# Designing a minibinder against RuvC

The target is the crossover junction endodeoxyribonuclease RuvC from Sphingopyxis alaskensis: MIILGLDPSLSCTGWGLIRVEGSRISHIANGQIKTDAKAALPDRLVHLDTALAAVIADHAPKCAAVEEVFVNDNPQSTLKLAHARGVVLLGCARGGLTVTQYAPRLVKKAIVGTGGAAKGQVQAMLGVLLPGTKVAGPDAADALAVAICHANHRRR

The starting design is a helical minibinder of 88 residues: NQAEQAELEGQLFLLRNIYHALADNPKLFKEYARQFGGSDDPAEGFIRARYKALQADPDFRALSPENKQKIIDLLFELAEELAEKAAQ

Predicted starting complex, target first:
């Protein structure tokens, strides 16, 4: 089973692909999709959409997992996140993927064993769970964590 | 209840996931034991690392004694299997 994990963001969307076989997980690929902050919003969304579609086409995942987001005090930041998230969810749905969303606490718990874990603890545990993996950046790491979270929950 | 069963299954899955990663890589097993368990004995370090994580987790602490014991039993079973594999 191939799981696509996603950390949507207008500026930098993380993605990560893992294979799950029983209780074994292994890394397939990971990356980050960056958009030009100086480009017009529609062009940034097209770039994200196109790059995500390529990832889905190249790897043919069975399902996707996305971290839930919380509204913050900055309305512009919230709107940009919502735009990016909408493109990601639509892209997954058009690719035939079922999409499950996970609260940040559940993602941390699935990786470290406790929901109050610091980000450094999550990153350290990714090195254990996916040994030898070169991670493209922190957004890709977050996306891989979401994919592993789904592997944990989908077995229920 | 369903929430407790989900918690049990999640903890068992994580233990087995870590087990598979360490069982395939003896160097990583030693590094894990030192980094997360504070021990030069890999099996002891694995137990210490996972037990600390479980005790830090309010959801684990809220489990019934029976379900806590299932998780602890698996923890020790996997530690023994890791130690046996490392000795080969």
């Amino acid at each position: 089973m191939i799981i696509l994990g996603l950390d949507p963001s207008l500026s930098c969307t993380g993605w990560g692909l893992i294979r799950v076989e029983g209780s074994r997980i292994s890394h397939i690929a990971n990356g980050q999709i960056k958009t030009d902050a100086k480009a017009a919003l529609p062009d940034r969304l097209v770039h994200l959409d196109t790059a995500l579609a390529a990832v889905i086409a190249d790897h043919a995942p069975k399902c996707a997992a996305v971290e839930e987001v919380f509204v913050n005090d900055n309305p512009q930041s919230t709107l940009k996140l919502a735009h990016a998230r909408g493109v990601v969810l639509l892209g997954c749905a058009r690719g035939g993927l079922t999409v499950t969303q996970y609260a940040p606490r559940l993602v941390k718990k699935a990786i470290v064993g406790t929901g109050g874990a610091a980000k450094g603890q999550v990153q350290a545990m990714l090195g254990v769970l996916l040994p030898g993996t070169k991670v493209a950046g922190p957004d890709a790491a977050d996306a891989l964590a979401v994919a592993i979270c789904h592997a944990n929950h989908r077995r229920r | 209840n369903q929430a407790e069963q989900a918690e049990l299954e999640g903890q068992l899955f994580l233990l087995r996931n870590i087990y598979h990663a360490l069982a395939d890589n003896p160097k990583l097993f030693k590094e894990y034991a030192r980094q997360f368990g504070g021990s030069d004995d890999p099996a002891e370090g694995f137990i210490r690392a996972r037990y600390k994580a479980l005790q830090a987790d309010p959801d684990f602490r809220a489990l019934s004694p029976e379900n806590k014991q299932k998780i602890i039993d698996l923890l020790f079973e996997l530690a023994e299997e890791l130690a046996e594999k490392a000795a080969q």

The site on RuvC includes a loop and strand at S23, R24 and I25, with helical A151 and N152 nearby. It also takes in a nonpolar patch around M125, V128 and L129, and a stretch running from basic R105 and K109 through V112 into a loop at G113 and T114. The binder lays helix 1 across the site, sets helix 2 against the nonpolar patch, and meets the basic stretch with helices 3 and 4.

Every structure and outcome here comes from computation, with no laboratory measurement behind it. Each trial alters the best design so far, called the reference, and is compared with it.

Trial 1. With A53S, the binder is predicted to rank alongside the reference. In helix 3, A53 only grazes target V112, G113 and T114. Serine adds a hydrogen bond to the V112 backbone, perhaps just repaying the cost of taking its hydroxyl out of water. Alanine stays.

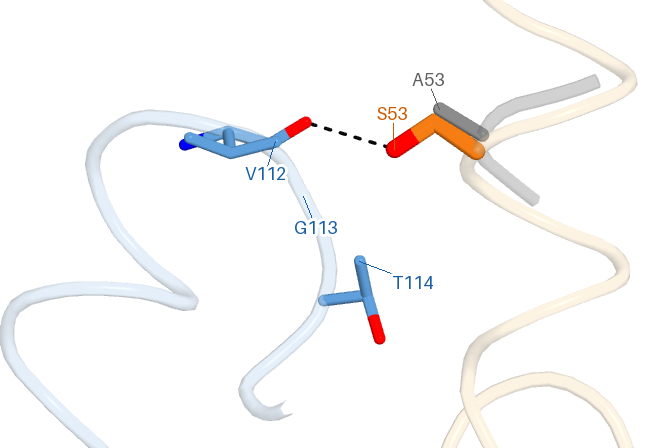
A53S beside target V112, G113 and T114, with the old side chain gray, the new one orange and target residues blue. Dashes in these pictures mark polar contacts in a single prediction; the text counts only contacts that most of the models share.

Trial 2. D24L lowers predicted affinity relative to the reference. In helix 1, D24 forms a salt bridge with target R24, whereas leucine finds no lasting partner. Binder E9 gains a backbone hydrogen bond to target R155, while binder D57 stops packing against target T114. The lost charge pair is the likeliest cause, and aspartate stays.

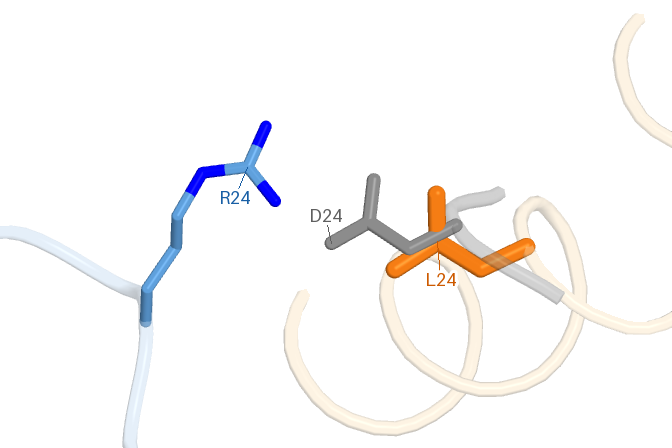
D24L beside target R24.

Trial 3. The F13T variant is predicted to bind far less tightly than the reference. The ring of F13, in helix 1, rests against target S23, A151 and N152. With threonine, the binder cannot be placed reliably, so its new contacts are unknown. A small side chain probably cannot cover the same surface.

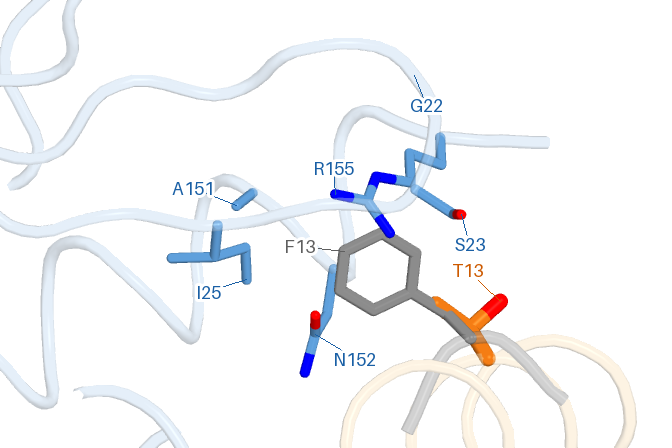
F13T among target residues including S23, A151 and N152.

Trial 4. The modeled complex suggests that L28F greatly loosens binding. In helix 2, L28 lies against target V128 and P131, and the variant has no dependable docked position. Phenylalanine is also nonpolar, so its larger, rigid shape may be the difficulty.

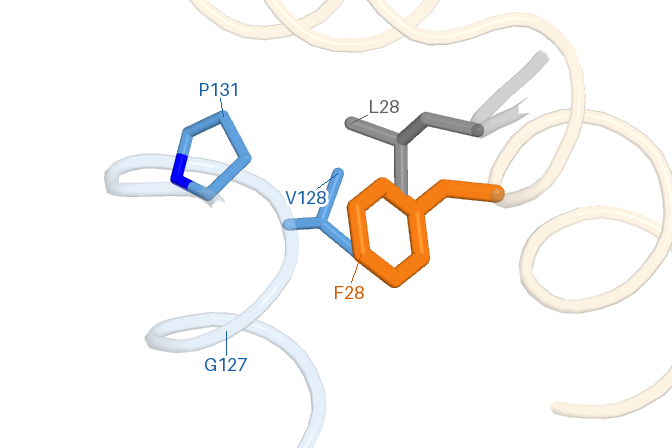
L28F beside target G127, V128 and P131.

Trial 5. With F13D and L22A, the binder is predicted to rank far below the reference. One substitution puts a charge where the ring met target S23, A151 and N152, and the other shortens a helix 1 leucine that brushes target V128. No trustworthy complex emerges. Losing the ring may be enough, as trial 3 suggests, but the effects cannot be separated.

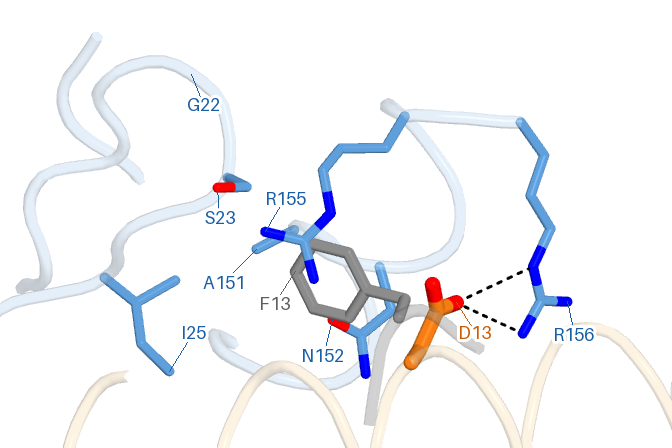
F13D among target residues including S23, A151, N152 and R155.

Trial 6. F13N sharply reduces predicted affinity. The ring's contacts with target S23, A151 and N152 again give way to an uncertain placement. Together with threonine and aspartate, asparagine suggests that small polar groups are poor replacements for a broad nonpolar face here.

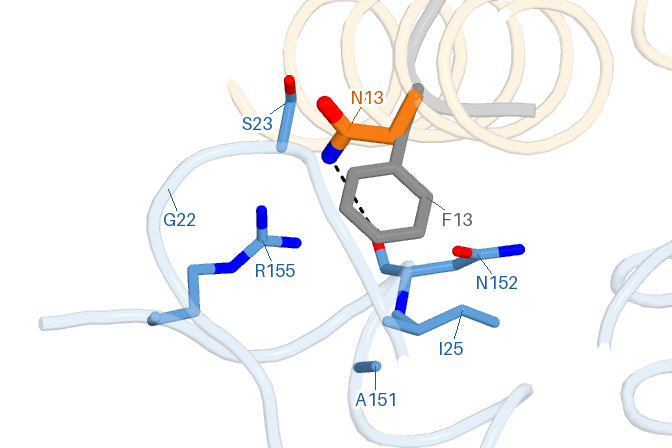
F13N among target residues including S23, I25, A151 and N152.

Trial 7. The E81K variant is expected to bind about as tightly as the reference. Neither residue at this helix 5 position keeps contact with RuvC, which probably explains why reversing the charge matters little. The starting design remains the reference.

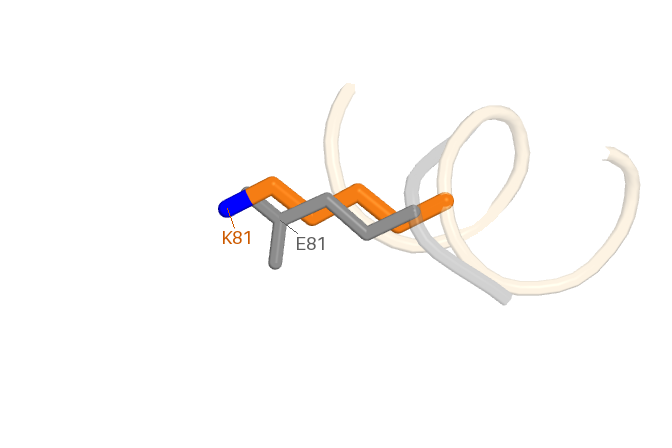
E81K, with no target residue close enough to be drawn.

Trial 8. The modeled complex suggests that E7T and R16K together tighten binding. In helix 1, T7 replaces a salt bridge to target K109 with a hydrogen bond, while K16 rests on target S23 as arginine did. Binder Q11 gains a hydrogen bond to the backbone of target G113, binder L14 gains packing against target I111, and binder A56 gains a backbone hydrogen bond to target T114. Shorter side chains may let the binder settle closer, though neither substitution can take the credit alone. Both enter the reference.

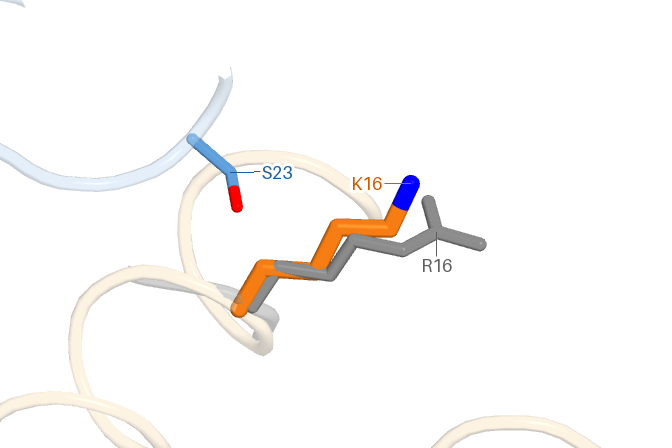
R16K beside target S23.

Trial 9. With T7Y and L14W, the binder is predicted to fall far below the reference. Binder T7 hydrogen bonds to target K109, and binder L14 nestles against target A110 and I111. The variant cannot be docked with confidence. Two bulky aromatics may crowd this face of helix 1, although either could be responsible.

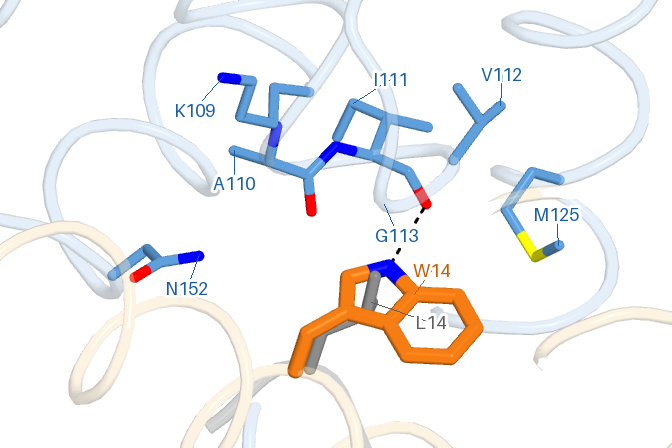
L14W among target residues including K109, A110, I111 and M125.

Trial 10. I18L leaves predicted affinity about level with the reference. Leucine keeps this helix 1 position against target M125 and also reaches L129, while binder F36 loses its packing on target V128. The nonpolar gain and loss may cancel, and isoleucine stays.

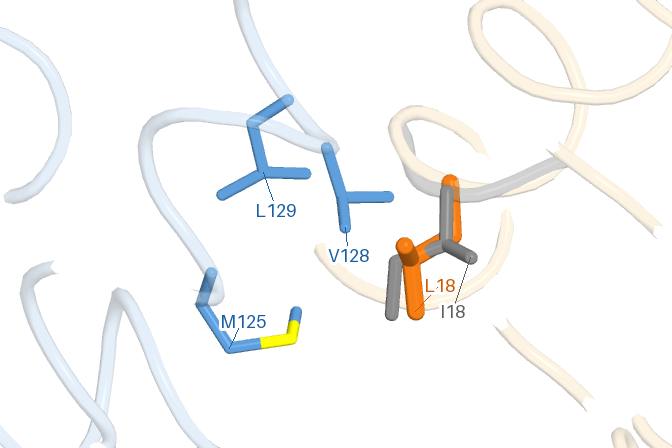
I18L beside target M125, V128 and L129.

Trial 11. The Q11N variant is predicted to bind less tightly than the reference. From helix 1, Q11 hydrogen bonds to the backbone of target G113. Asparagine carries the same amide on a shorter arm and holds no steady contact, so reach seems to matter. Binder D57 gains packing on target K109, apparently too little to compensate.

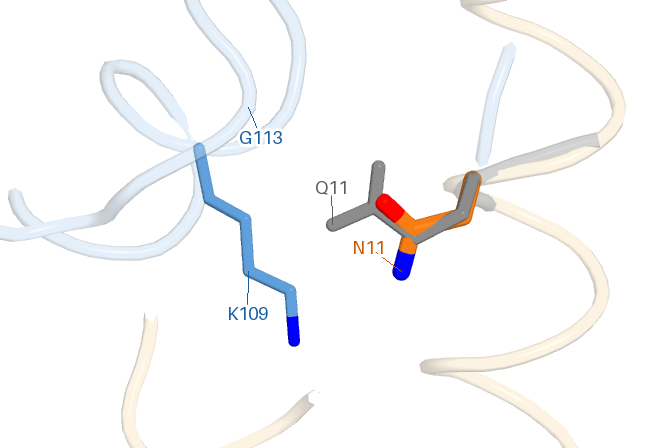
Q11N beside target K109 and G113.

Trial 12. The modeled complex suggests that A53F tightens binding. Where alanine hardly reached the target, phenylalanine packs against target V112. Binder L14 also gains contact with target L129, while binder F36 loses its packing on target V128. Since serine made little difference here, covering nonpolar surface seems more useful than adding a hydrogen bond. A53F joins the reference.

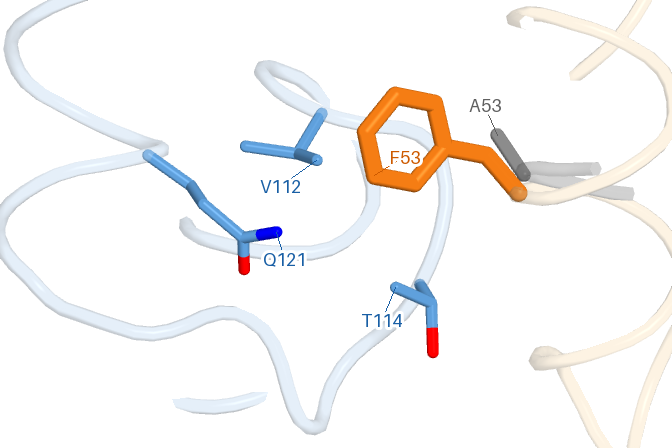
A53F beside target V112, T114 and Q121.

Trial 13. With Q35E, the binder is expected to rank alongside the reference. Both residues only skim target A124 from helix 2, so the added charge appears to have no partner. Glutamine stays.

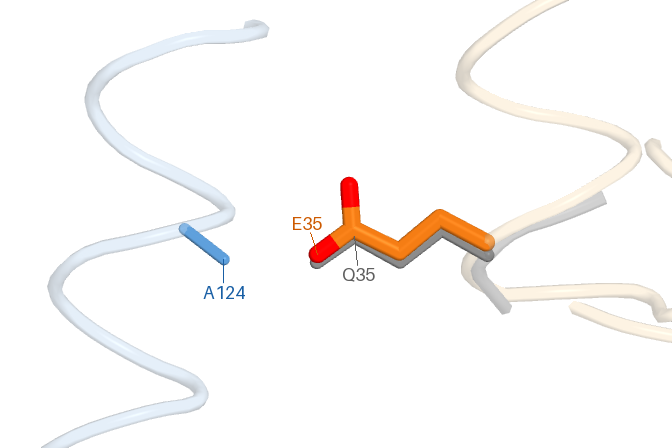
Q35E beside target A124.

Trial 14. A21W causes a large drop in predicted affinity. In helix 1, A21 lightly touches target V128, and tryptophan leaves the binder without a reliable placement. A light contact need not mean spare room, and the large ring probably does not fit.

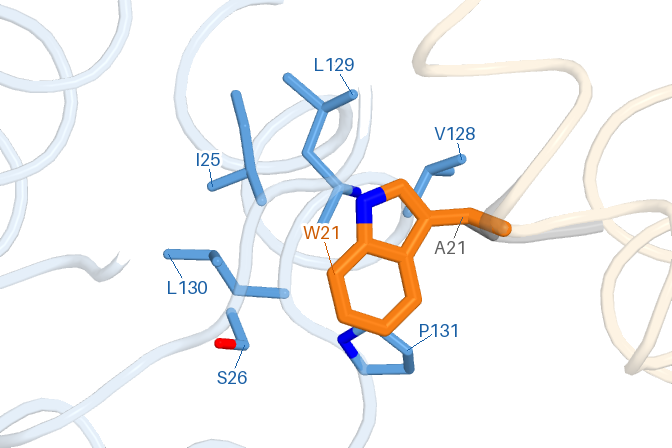
A21W among target residues including I25, V128, L129 and P131.

Trial 15. The N17T variant is predicted to bind more tightly than the reference. In helix 1, asparagine hydrogen bonds to the backbone of target S23, whereas threonine packs against that residue. Its compact, branched shape may fit better, though the contacts alone do not explain the gain. N17T is carried forward.

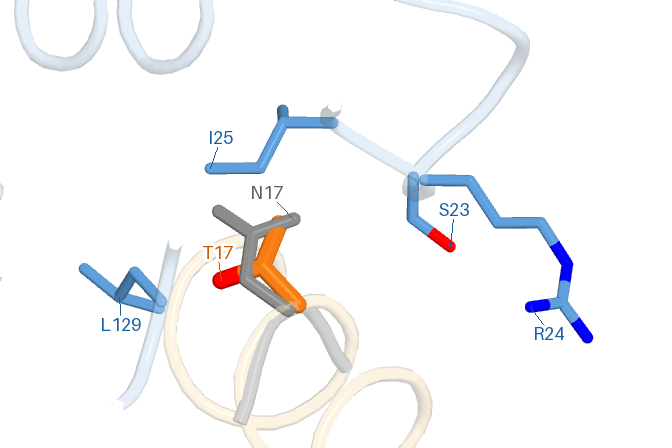
N17T beside target S23, R24, I25 and L129.

Trial 16. The modeled complex suggests that E9D leaves binding essentially unchanged. Shortening this helix 1 side chain removes its packing and salt bridge with target R156. Binder A6 also loses its backbone hydrogen bond to that arginine, and binder F13 no longer packs against target R155. These contacts seem dispensable, but with nothing gained, glutamate stays.

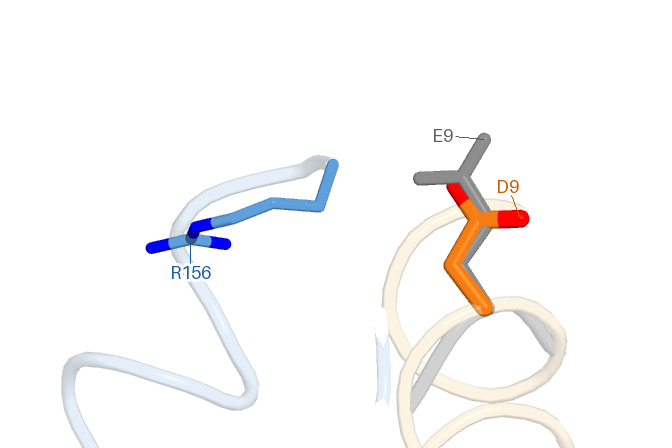
E9D beside target R156.

Trial 17. With F13M, the binder is predicted to rank below the reference. Methionine keeps contact with target S23 and N152 but loses A151 and R155. Binder K16 and T17 stop packing on target S23, with T17 instead bonding to its backbone and touching target I25. Binder E9 also loses its salt bridge to target R156. The setback is milder than with the polar replacements, suggesting that a flexible nonpolar chain partly stands in for the ring.

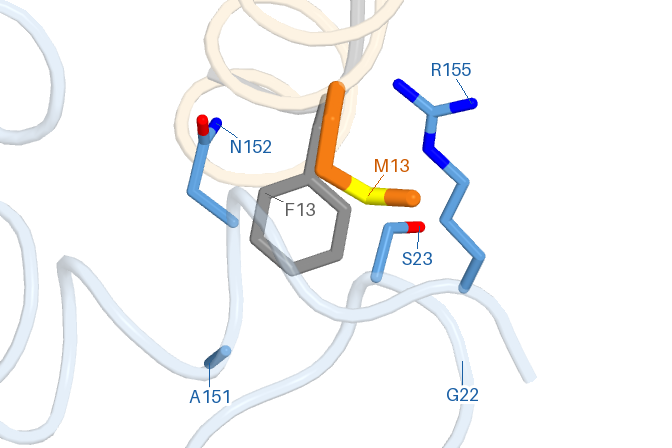
F13M among target G22, S23, A151, N152 and R155.

Trial 18. L28Y and F53D together greatly decrease predicted affinity. Tyrosine keeps target P131 but loses V128, and aspartate only grazes target V112, G113 and T114. Binder A21, N25 and F36 gain packing on target L129, P131 and V128, respectively. Meanwhile, binder T7 loses its hydrogen bond to target K109, binder E9 its salt bridge to target R156, and binder F13 its packing on target R155. Both substitutions plausibly disturb nonpolar packing, but their shares are unknown, and neither is kept.

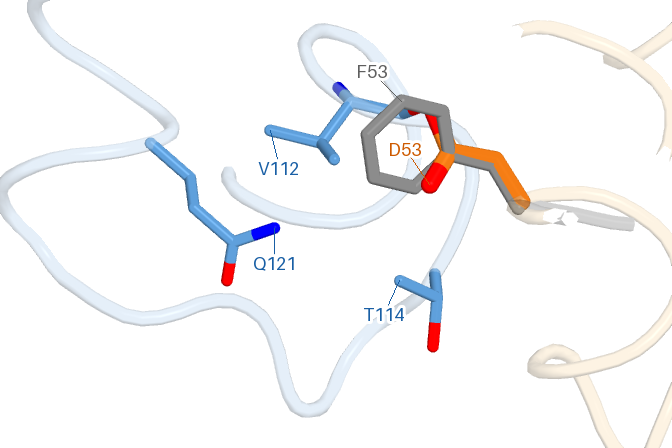
F53D beside target V112, T114 and Q121.

The best design carries E7T, R16K, N17T and A53F, and is predicted to bind far better than the start, with a confidently modeled interface: NQAEQATLEGQLFLLKTIYHALADNPKLFKEYARQFGGSDDPAEGFIRARYKFLQADPDFRALSPENKQKIIDLLFELAEELAEKAAQ

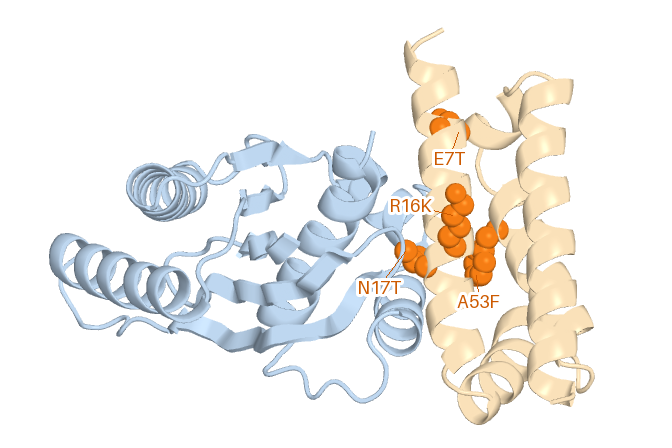
The final complex, with the target pale blue, the binder pale orange and side chains that differ from the start as orange spheres.

The predictions favor a binder whose helix 1 fits closely across the site. That means phenylalanine at 13 against target S23, A151 and N152, glutamine at 11 to reach the backbone of target G113, and an acidic residue at 24 to pair with target R24. They also prefer threonine at 17, and threonine at 7 combined with lysine at 16. Beyond that helix, they favor leucine at 28 against target V128 and P131, and phenylalanine at 53 over target V112.

The changes to avoid, by the same predictions, are small polar residues at binder position 13, tryptophan at 21, aromatic rings at 28, and large aromatics at 7 and 14 together. Binder positions 9, 18, 35 and 81 tolerate the substitutions tried without benefiting from them.